The target was the uncharacterized Arabidopsis thaliana protein At4g17700.

Target sequence: MEEYEFLVRVREAGGFDIEHLMDTKPSSCVIGCREFDNNDDYNAHIVLFARMGIHKYNMIQGTNLQLSCVEKYNYRSPRVYSAFYITLIAKDPDACNSLVTFQTRVVEEGFNMTKLSCNIARPKPGPQENAALPRHSVDLEPVDVFYKGSLPEWPPEDAFNDNI

Starting antibody Fv, with heavy (HC) and light (LC) chains each numbered sequentially: VH: EVQLVESGGGVVQPGRSLRLSCSASGFTFSDYAMSWVRQAPGKGLEWVAYIKYDGSNTYYPDSVKGRFTISRDNSKNTLFLQMDSLRPEDTGVYFCAREWDYEWFDYWGQGTPVTVSS VL: DIQMTQSPSSLSASVGDRVTITCRASQGIYDYLTWYQQTPGKAPKLLIYDASNLETGVPSRFSGSGSGTDYTFTISSLQPEDIATYYCQQYYNLPWTFGQGTKLQIT

Computed backbone of the complex, before any changes:
């Protein structure tokens, strides 16, 4: 399968639920599917991006959703940017702590988090016939002012050993 | 600053060949996919060729497939378009464009004119 | 192939006017759409990507909106330097295709 044809299939599926396509992925495609792993050094980046999506949604919709956990994420990382499609569980304290599956897409441009943008932030659509929803930004300002420099890393095991 | 400078345009008769070059500077050329886009006189834009950052994938619309060949030399920061079997409808200004790997074109050169006429 | 239809093909407006250009795709393109500005005698310049995101350094008077098949480009207060032809482009699927262009003139 040609690389671009695979990308179109990913786009048609909306980018969030693509595990069923991965057995047809050309080796030239830089796309990965990951279950969220609490021991992964990249966890802090994914949690940050998940919170960005929730925050953006809350600001626009006037809601107070809170991150409960990240379920999985998919990424596409050609050499000059990375796009992350994150599926997470949010809790709504204003609706009796109900849980909602939530989707967010975050793009990291350049090196050292020079620019981050969030262009999808929504409750996961119900079991609809078409999961490929419009991706659009409701925040036209880049977030690089807030996230200049490297993303936070997990502290080393001995980071809190100050006893001398 | 990103700079893209096209060259190699000219006036040729139908059926002949022409090779365009695009010299890139101000960025790491080998990290970016590149495209050629043309504009006929007084007309809109038409994408005509794509090449992946490492040269491993190329794509063309049907209007030029089999006649045009895109290539790159990452050691010389140069993009090429070999245009064979030229037709009058290939007349236009040819731009090289830097792209976000199957996404949008973020920087364009100033273009090189190609005229195919008898 | 996905056909991109822009309207109007040309328009004239005064400095300070709000200008609106539309772009319609022959099928859903899911916000995989850019807007370019081409000033006379120059190369196109990227203004907006992903239908609504401003490229770095683009003035805030430019904006994009829409979804599905129908997209809109807006200049909130027209300036003299905005004389150009504006193009939409879809990048949802190959071949990538452009609208026919909208020539903007200032009276």
């Amino acid at each position: 399968m040609e690389e671009y044809e695979f990308l179109v299939r990913v786009r048609e599926a909306g980018g969030f639920d693509i595990e069923h396509l991965m057995d047809t992925k050309p080796s030239s495609c830089v796309i990965g599917c990951r279950e969220f792993d609490n021991n992964d050094d990249y966890n802090a980046h994914i949690v940050l991006f998940a919170r960005m999506g929730i925050h953006k949604y809350n600001m626009i919709q006037g809601t107070n959703l809170q991150l409960s956990c990240v379920e999985k994420y998919n990424y596409r990382s050609p050499r000059v940017y990375s796009a992350f499609y994150i599926t997470l569980i949010a809790k709504d304290p204003d609706a009796c702590n109900s849980l909602v599956t939530f989707q967010t897409r975050v793009v990291e441009e350049g090196f050292n988090m020079t620019k981050l943008s969030c262009n999808i932030a929504r409750p996961k659509p119900g079991p609809q016939e078409n999961a490929a929803l419009p991706r659009h930004s409701v925040d036209l300002e880049p977030v690089d002012v807030f996230y200049k420099g490297s993303l936070p890393e997990w502290p080393p095991e001995d980071a809190f050993n100050d006893n001398i | 600053e990103v700079q893209l400078v096209e060259s190699g345009g000219g006036v040729v008769q139908p059926g002949r060949s022409l090779r365009l070059s695009c010299s890139a500077s101000g960025f790491t050329f080998s990290d970016y996919a590149m495209s050629w886009v043309r504009q006929a006189p007084g007309k809109g834009l038409e994408w005509v060729a794509y090449i992946k950052y490492d040269g491993s994938n190329t794509y063309y619309p049907d209007s030029v497939k089999g006649r045009f060949t895109i290539s790159r030399d990452n050691s010389k920061n140069t993009l090429f378009l070999q245009m064979d079997s030229l037709r009058p409808e290939d007349t236009g200004v040819y731009f090289c464009a830097r792209e976000w790997d199957y996404e949008w074109f973020d920087y364009w050169g100033q273009g090189t004119p190609v005229t195919v006429s008898s | 192939d996905i056909q991109m239809t822009q309207s109007p093909s040309s328009l004239s407006a005064s400095v300070g006017d709000r200008v609106t250009i539309t772009c319609r795709a022959s099928q859903g393109i899911y916000d995989y759409l850019t807007w370019y500005q081409q000033t006379p005698g120059k190369a196109p310049k990227l203004l907006i990507y992903d239908a609504s995101n401003l490229e770095t350094g683009v003035p805030s008077r430019f904006s994009g909106s829409g979804s599905g098949t129908d997209y809109t480009f807006t200049i909130s207060s027209l300036q003299p330097e905005d004389i150009a032809t504006y193009y939409c482009q879809q990048y949802y699927n190959l071949p990538w295709t452009f609208g026919q262009g909208t020539k903007l003139q200032i009276t």

Every structure and binding outcome here comes from computational prediction, and nothing was measured.

## Round 1: LC positions 93 and 94

With LC N93L/L94E, the antibody was predicted to bind far more weakly. In the starting design, these CDR-L3 residues rested on a target helix, LC Asn93 against Val8 and LC Leu94 against Tyr4. The variant could not be placed reliably, so its contacts were unknown. Putting a charge where leucine had covered an aromatic ring may have been costly, though either change could have been responsible. The starting design remained the template.

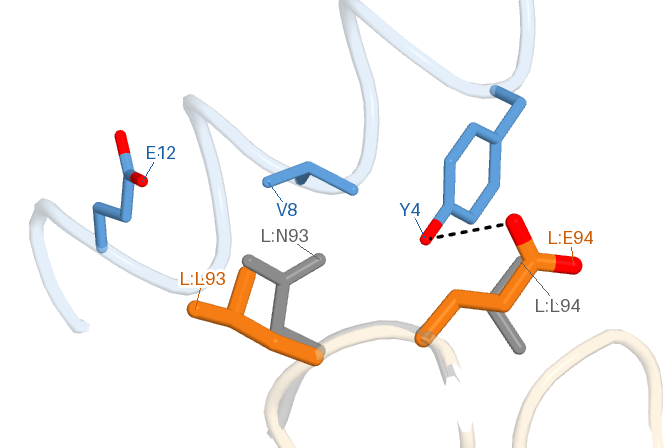
LC N93L/L94E near target Tyr4, Val8 and Glu12, with old side chains in gray, new ones in orange and target residues in blue. The close-ups each come from a single predicted structure, whose polar contacts are dashed; the text counts only contacts that most of the models share.

## Round 2: LC positions 53 and 96

LC N53T/W96Y was predicted to bind more tightly and became the template. In CDR-L2, LC Thr53 gave up the asparagine's hydrogen bond to target Ser137, while LC position 96 in CDR-L3 had no lasting contact before or after. Elsewhere, HC Glu103 gained a salt bridge to target Arg76. The benefit may therefore have been indirect, through how the loops settled.

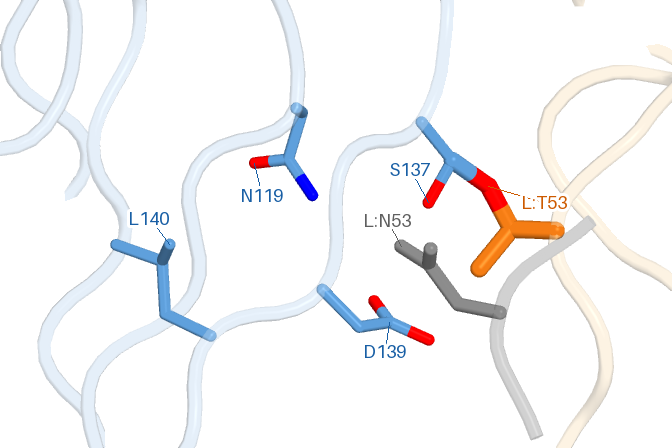
LC N53T with target Asn119, Ser137, Asp139 and Leu140.

## Round 3: HC positions 52, 61 and 100

Predicted binding stayed about the same with HC K52R/P61A/W100R, so the template was kept. In CDR-H3, HC Trp100 had leaned on target Tyr81 and Glu109; arginine lay against Val80 and Tyr81 and paired its charge with Glu109. HC Arg52 preserved the salt bridge to target Glu3 and reached the Ser28 backbone, while HC framework position 61 made no contact. HC Glu103, however, lost its salt bridges to target Arg11 and Arg76, perhaps cancelling the gains.

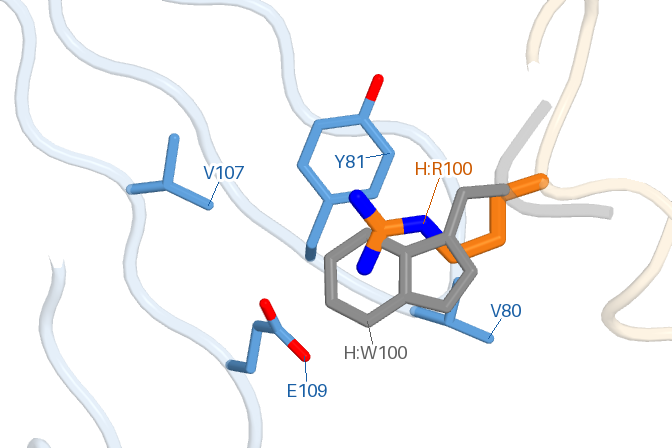
HC W100R with target Val80, Tyr81, Val107 and Glu109.

## Round 4: LC positions 32 and 94

The LC Y32Q/L94G variant was predicted to bind much more weakly and was dropped. LC Tyr32 in CDR-L1 had lain against target Arg11, and LC Leu94 against target Tyr4. No trustworthy pose emerged for the variant. Glutamine lacks a broad ring to support arginine and glycine has no side chain, so lost packing was a plausible cause.

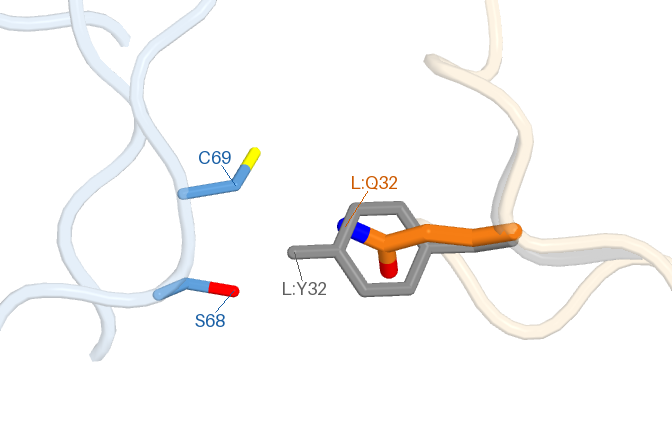
LC Y32Q with target Ser68 and Cys69.

## Round 5: HC positions 32 and 100, LC position 30

Combining HC Y32W/W100R with LC Y30S left predicted binding essentially unchanged, and the template stood. Either ring at HC position 32 covered target Val80. HC Arg100 again paired with target Glu109, and HC Glu103 again lost its salt bridges. LC Ser30 only grazed target Arg135, whereas tyrosine had packed against Ala132. Gains and losses seemed to balance.

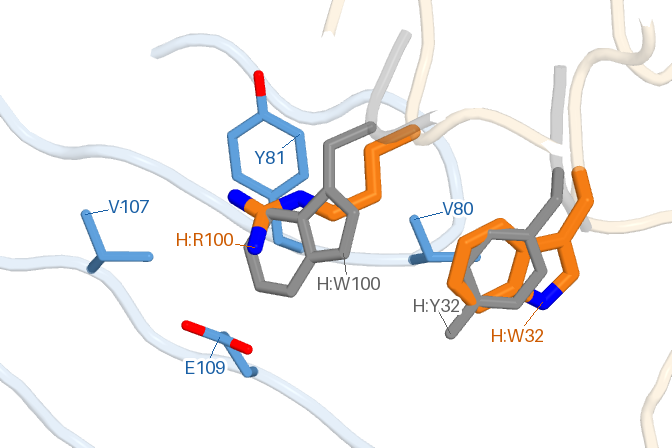
HC Y32W/W100R with target Val80, Tyr81, Val107 and Glu109.

## Round 6: HC positions 58, 61 and 100

HC T58K/P61A/W100Y was predicted to bind about as tightly as the template and was not adopted. HC positions 58 and 61 made no steady contact in either form. HC Tyr100 kept the tryptophan's packing against target Tyr81 and Glu109 and added Val80, although HC Glu103 lost its hydrogen bond to target Tyr81. This patch appeared to accept several kinds of large side chain.

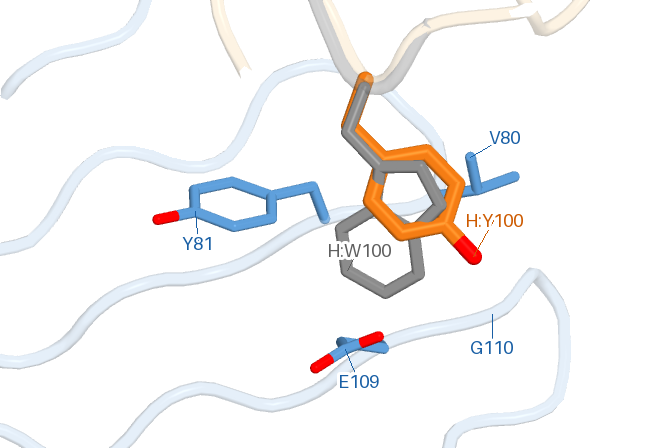
HC W100Y with target Val80, Tyr81, Glu109 and Gly110.

## Round 7: HC position 100, LC position 53

Pairing HC W100R with LC T53Y gave a design predicted to bind more tightly, and both changes entered the template. HC Arg100 replaced the ring's packing against target Glu109 with a salt bridge. Where threonine had made no stable contact, LC Tyr53 lay against target Asn119 and hydrogen-bonded to its backbone. HC Glu103 gained packing against target Tyr81 but lost its bridge to Arg11. Neither change was tried alone, so the credit belonged to the pair.

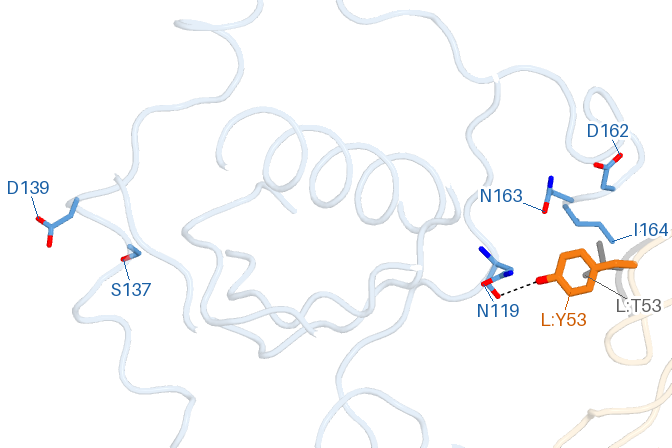
LC T53Y with target residues including Asn119, Ser137 and Asp139.

## Round 8: HC position 54, LC position 30

HC D54E with LC Y30R made no clear difference to predicted binding, and neither was kept. LC Tyr30 by now rested on target Glu12; arginine held that contact and hydrogen-bonded to the backbones of Arg11, Glu12 and Asn130. In CDR-H2, the longer HC Glu54 just brushed target Arg79, which traded a salt bridge with HC Asp31 for a hydrogen bond to the HC Ser30 backbone. The extra bonds may have done little more than replace bonds to water.

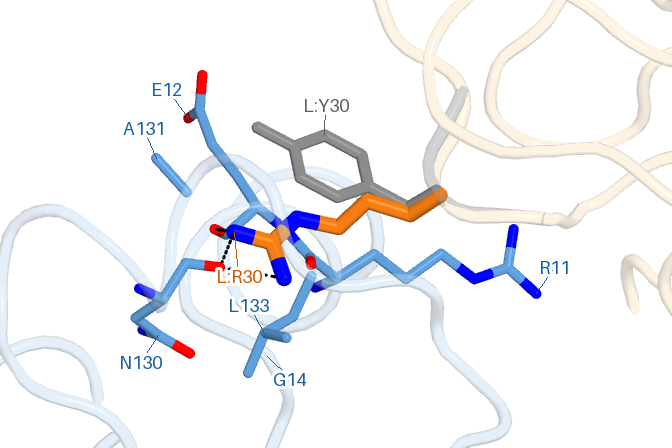
LC Y30R with target residues including Arg11, Glu12 and Asn130.

## Round 9: HC positions 32 and 61, LC position 31

After HC Y32W/P61A and LC D31S, predicted binding was level with the template, which stayed in place. HC Trp32 covered target Val80 as tyrosine had, and the other changed positions had no steady contacts before or after. The pose shifted, bringing HC Tyr53 against target Ile164 and LC Ser52 against target Arg135, without evident benefit.

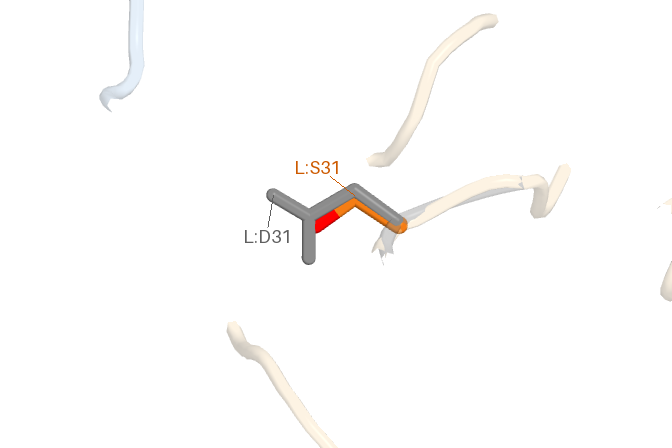
LC D31S, with no target residue near enough to be drawn.

## Round 10: HC positions 32 and 54, LC position 30

HC Y32W/D54E plus LC Y30R was predicted to bind about equally well and was set aside. HC Trp32 stayed on target Val80, LC Arg30 added a hydrogen bond to the target Glu12 backbone, and target Arg79 switched partners as in round 8. Only HC Y32W distinguished the two variants, suggesting that a larger ring offered the small valine nothing extra.

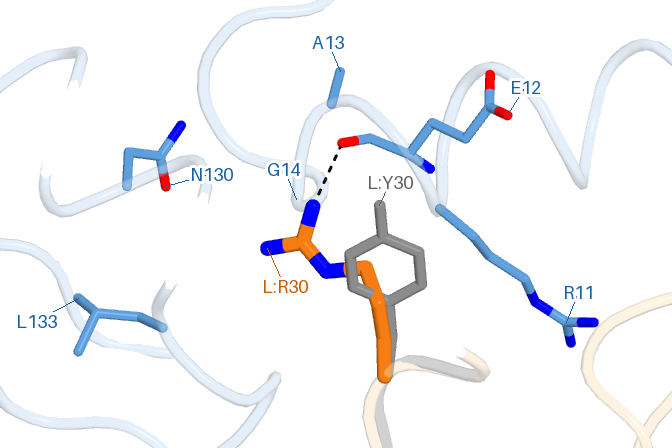
LC Y30R beside target residues including Arg11, Glu12 and Ala13.

## Round 11: HC position 54, LC position 31

Predicted binding held steady with HC D54E and LC D31S, leaving the template as it was. Neither aspartate had a lasting contact, and their replacements only skimmed the target, HC Glu54 at Arg79 and LC Ser31 at Pro134 and Arg135. LC Tyr32 gained a hydrogen bond to target Arg135 while HC Lys52 lost its bond to the target Ser28 backbone, possibly an even trade.

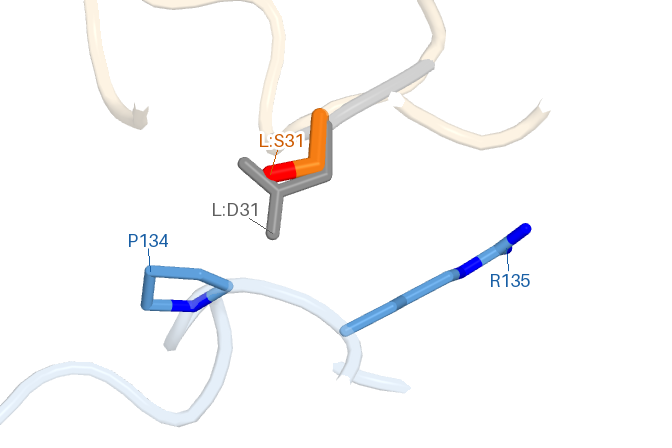
LC D31S with target Pro134 and Arg135.

## Round 12: HC position 54, LC positions 31 and 53

HC D54E with LC D31S/Y53T was predicted to bind slightly more tightly, and all three changes joined the template. HC Glu54 and LC Ser31 made only glancing contacts, the HC Ser30 backbone bonded to target Arg79, and LC Thr53 surrendered the tyrosine's hold on target Asn119. Only the return to threonine separated this design from round 11, so that hold seemed dispensable here. The lost contacts did not explain the small gain, though it may have helped that HC Lys52 kept its bond to target Ser28 this time.

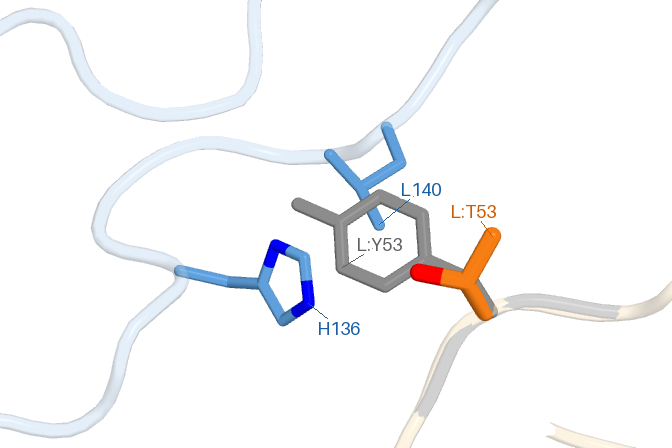
LC Y53T with target His136 and Leu140.

## Round 13: LC positions 91 and 93

With LC Y91Q/N93L, the design was predicted to bind far more weakly and was discarded. LC Gln91 kept the backbone hydrogen bond to target Arg11, and LC Leu93 still touched target Val8, so the local contacts offered little explanation. Farther off, HC Tyr59 let go of target Glu2, and LC Tyr30 moved from target Glu12 to Ala132 and Pro134. The original residues may have helped seat the antibody along the helix.

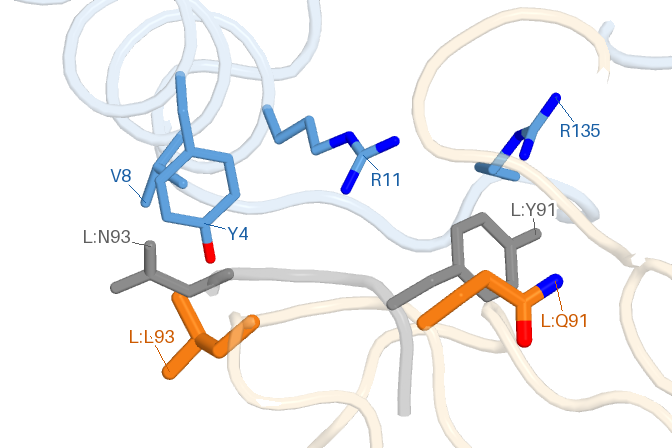
LC Y91Q/N93L with target Tyr4, Val8, Arg11 and Arg135.

## Round 14: HC positions 101 and 103, LC position 31

HC D101F/E103W together with LC S31Y was predicted to bind much more weakly, and the template was retained. HC Asp101 had formed a salt bridge with target Arg76 and rested on Pro78, HC Glu103 had hydrogen-bonded to target Tyr81, and LC Ser31 had grazed target Pro134. The variant had no dependable pose. Bulky rings probably removed useful polar contacts or crowded the interface, but their separate effects were unknown.

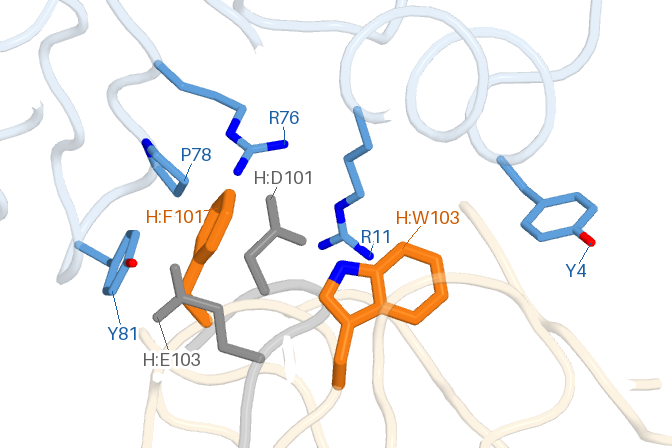
HC D101F/E103W with target Tyr4, Arg11, Arg76, Pro78 and Tyr81.

## What the predictions favored

The best design came from round 12 and was predicted to bind far more tightly than the start. It carried HC D54E/W100R and LC D31S/N53T/W96Y.

Final sequence: VH: EVQLVESGGGVVQPGRSLRLSCSASGFTFSDYAMSWVRQAPGKGLEWVAYIKYEGSNTYYPDSVKGRFTISRDNSKNTLFLQMDSLRPEDTGVYFCARERDYEWFDYWGQGTPVTVSS VL: DIQMTQSPSSLSASVGDRVTITCRASQGIYSYLTWYQQTPGKAPKLLIYDASTLETGVPSRFSGSGSGTDYTFTISSLQPEDIATYYCQQYYNLPYTFGQGTKLQIT

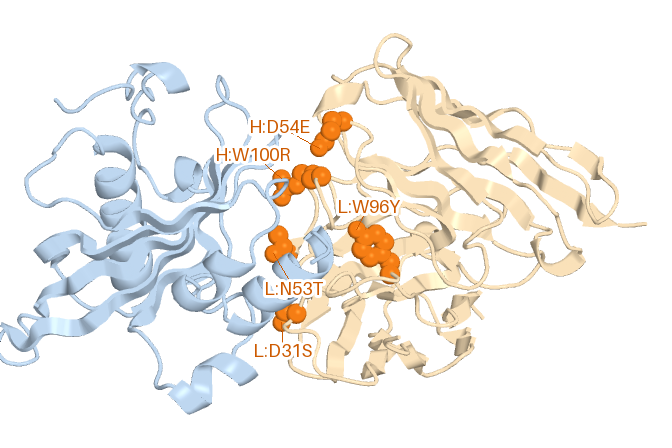
The final complex, with the target in pale blue, the antibody in pale orange and side chains that differ from the start as orange spheres.

Along the target helix from Glu3 to Glu12, the predictions favored mostly aromatic and nonpolar cover. HC Tyr59, HC Tyr102 and LC Leu94 surrounded target Tyr4, and LC Tyr32 and Tyr92 lay against target Arg11, which also bonded to the backbones of CDR-H3 and CDR-L3. The small, polar LC Asn93 met target Val8, and a positive charge at HC position 52 matched target Glu3.

Around target Arg76 to Tyr81 and Glu109, the favored designs combined charges with rings. HC Asp101 paired with target Arg76, HC Glu103 hydrogen-bonded to target Tyr81, and aromatics at HC positions 32 and 53 covered target Val80 and Arg79. HC position 100 suited a large side chain, with arginine adding a salt bridge to target Glu109, though it was part of a gain in only one combination.

HC position 54 and LC positions 30 and 53 were more forgiving, and extra contacts there did not reliably tighten predicted binding. The changes to avoid, all tested only in combination, were replacing the acids at HC 101 and 103 with bulky rings, removing the tyrosines at LC 32 and 91, putting leucine at LC 93, and swapping LC Leu94 for glutamate or glycine.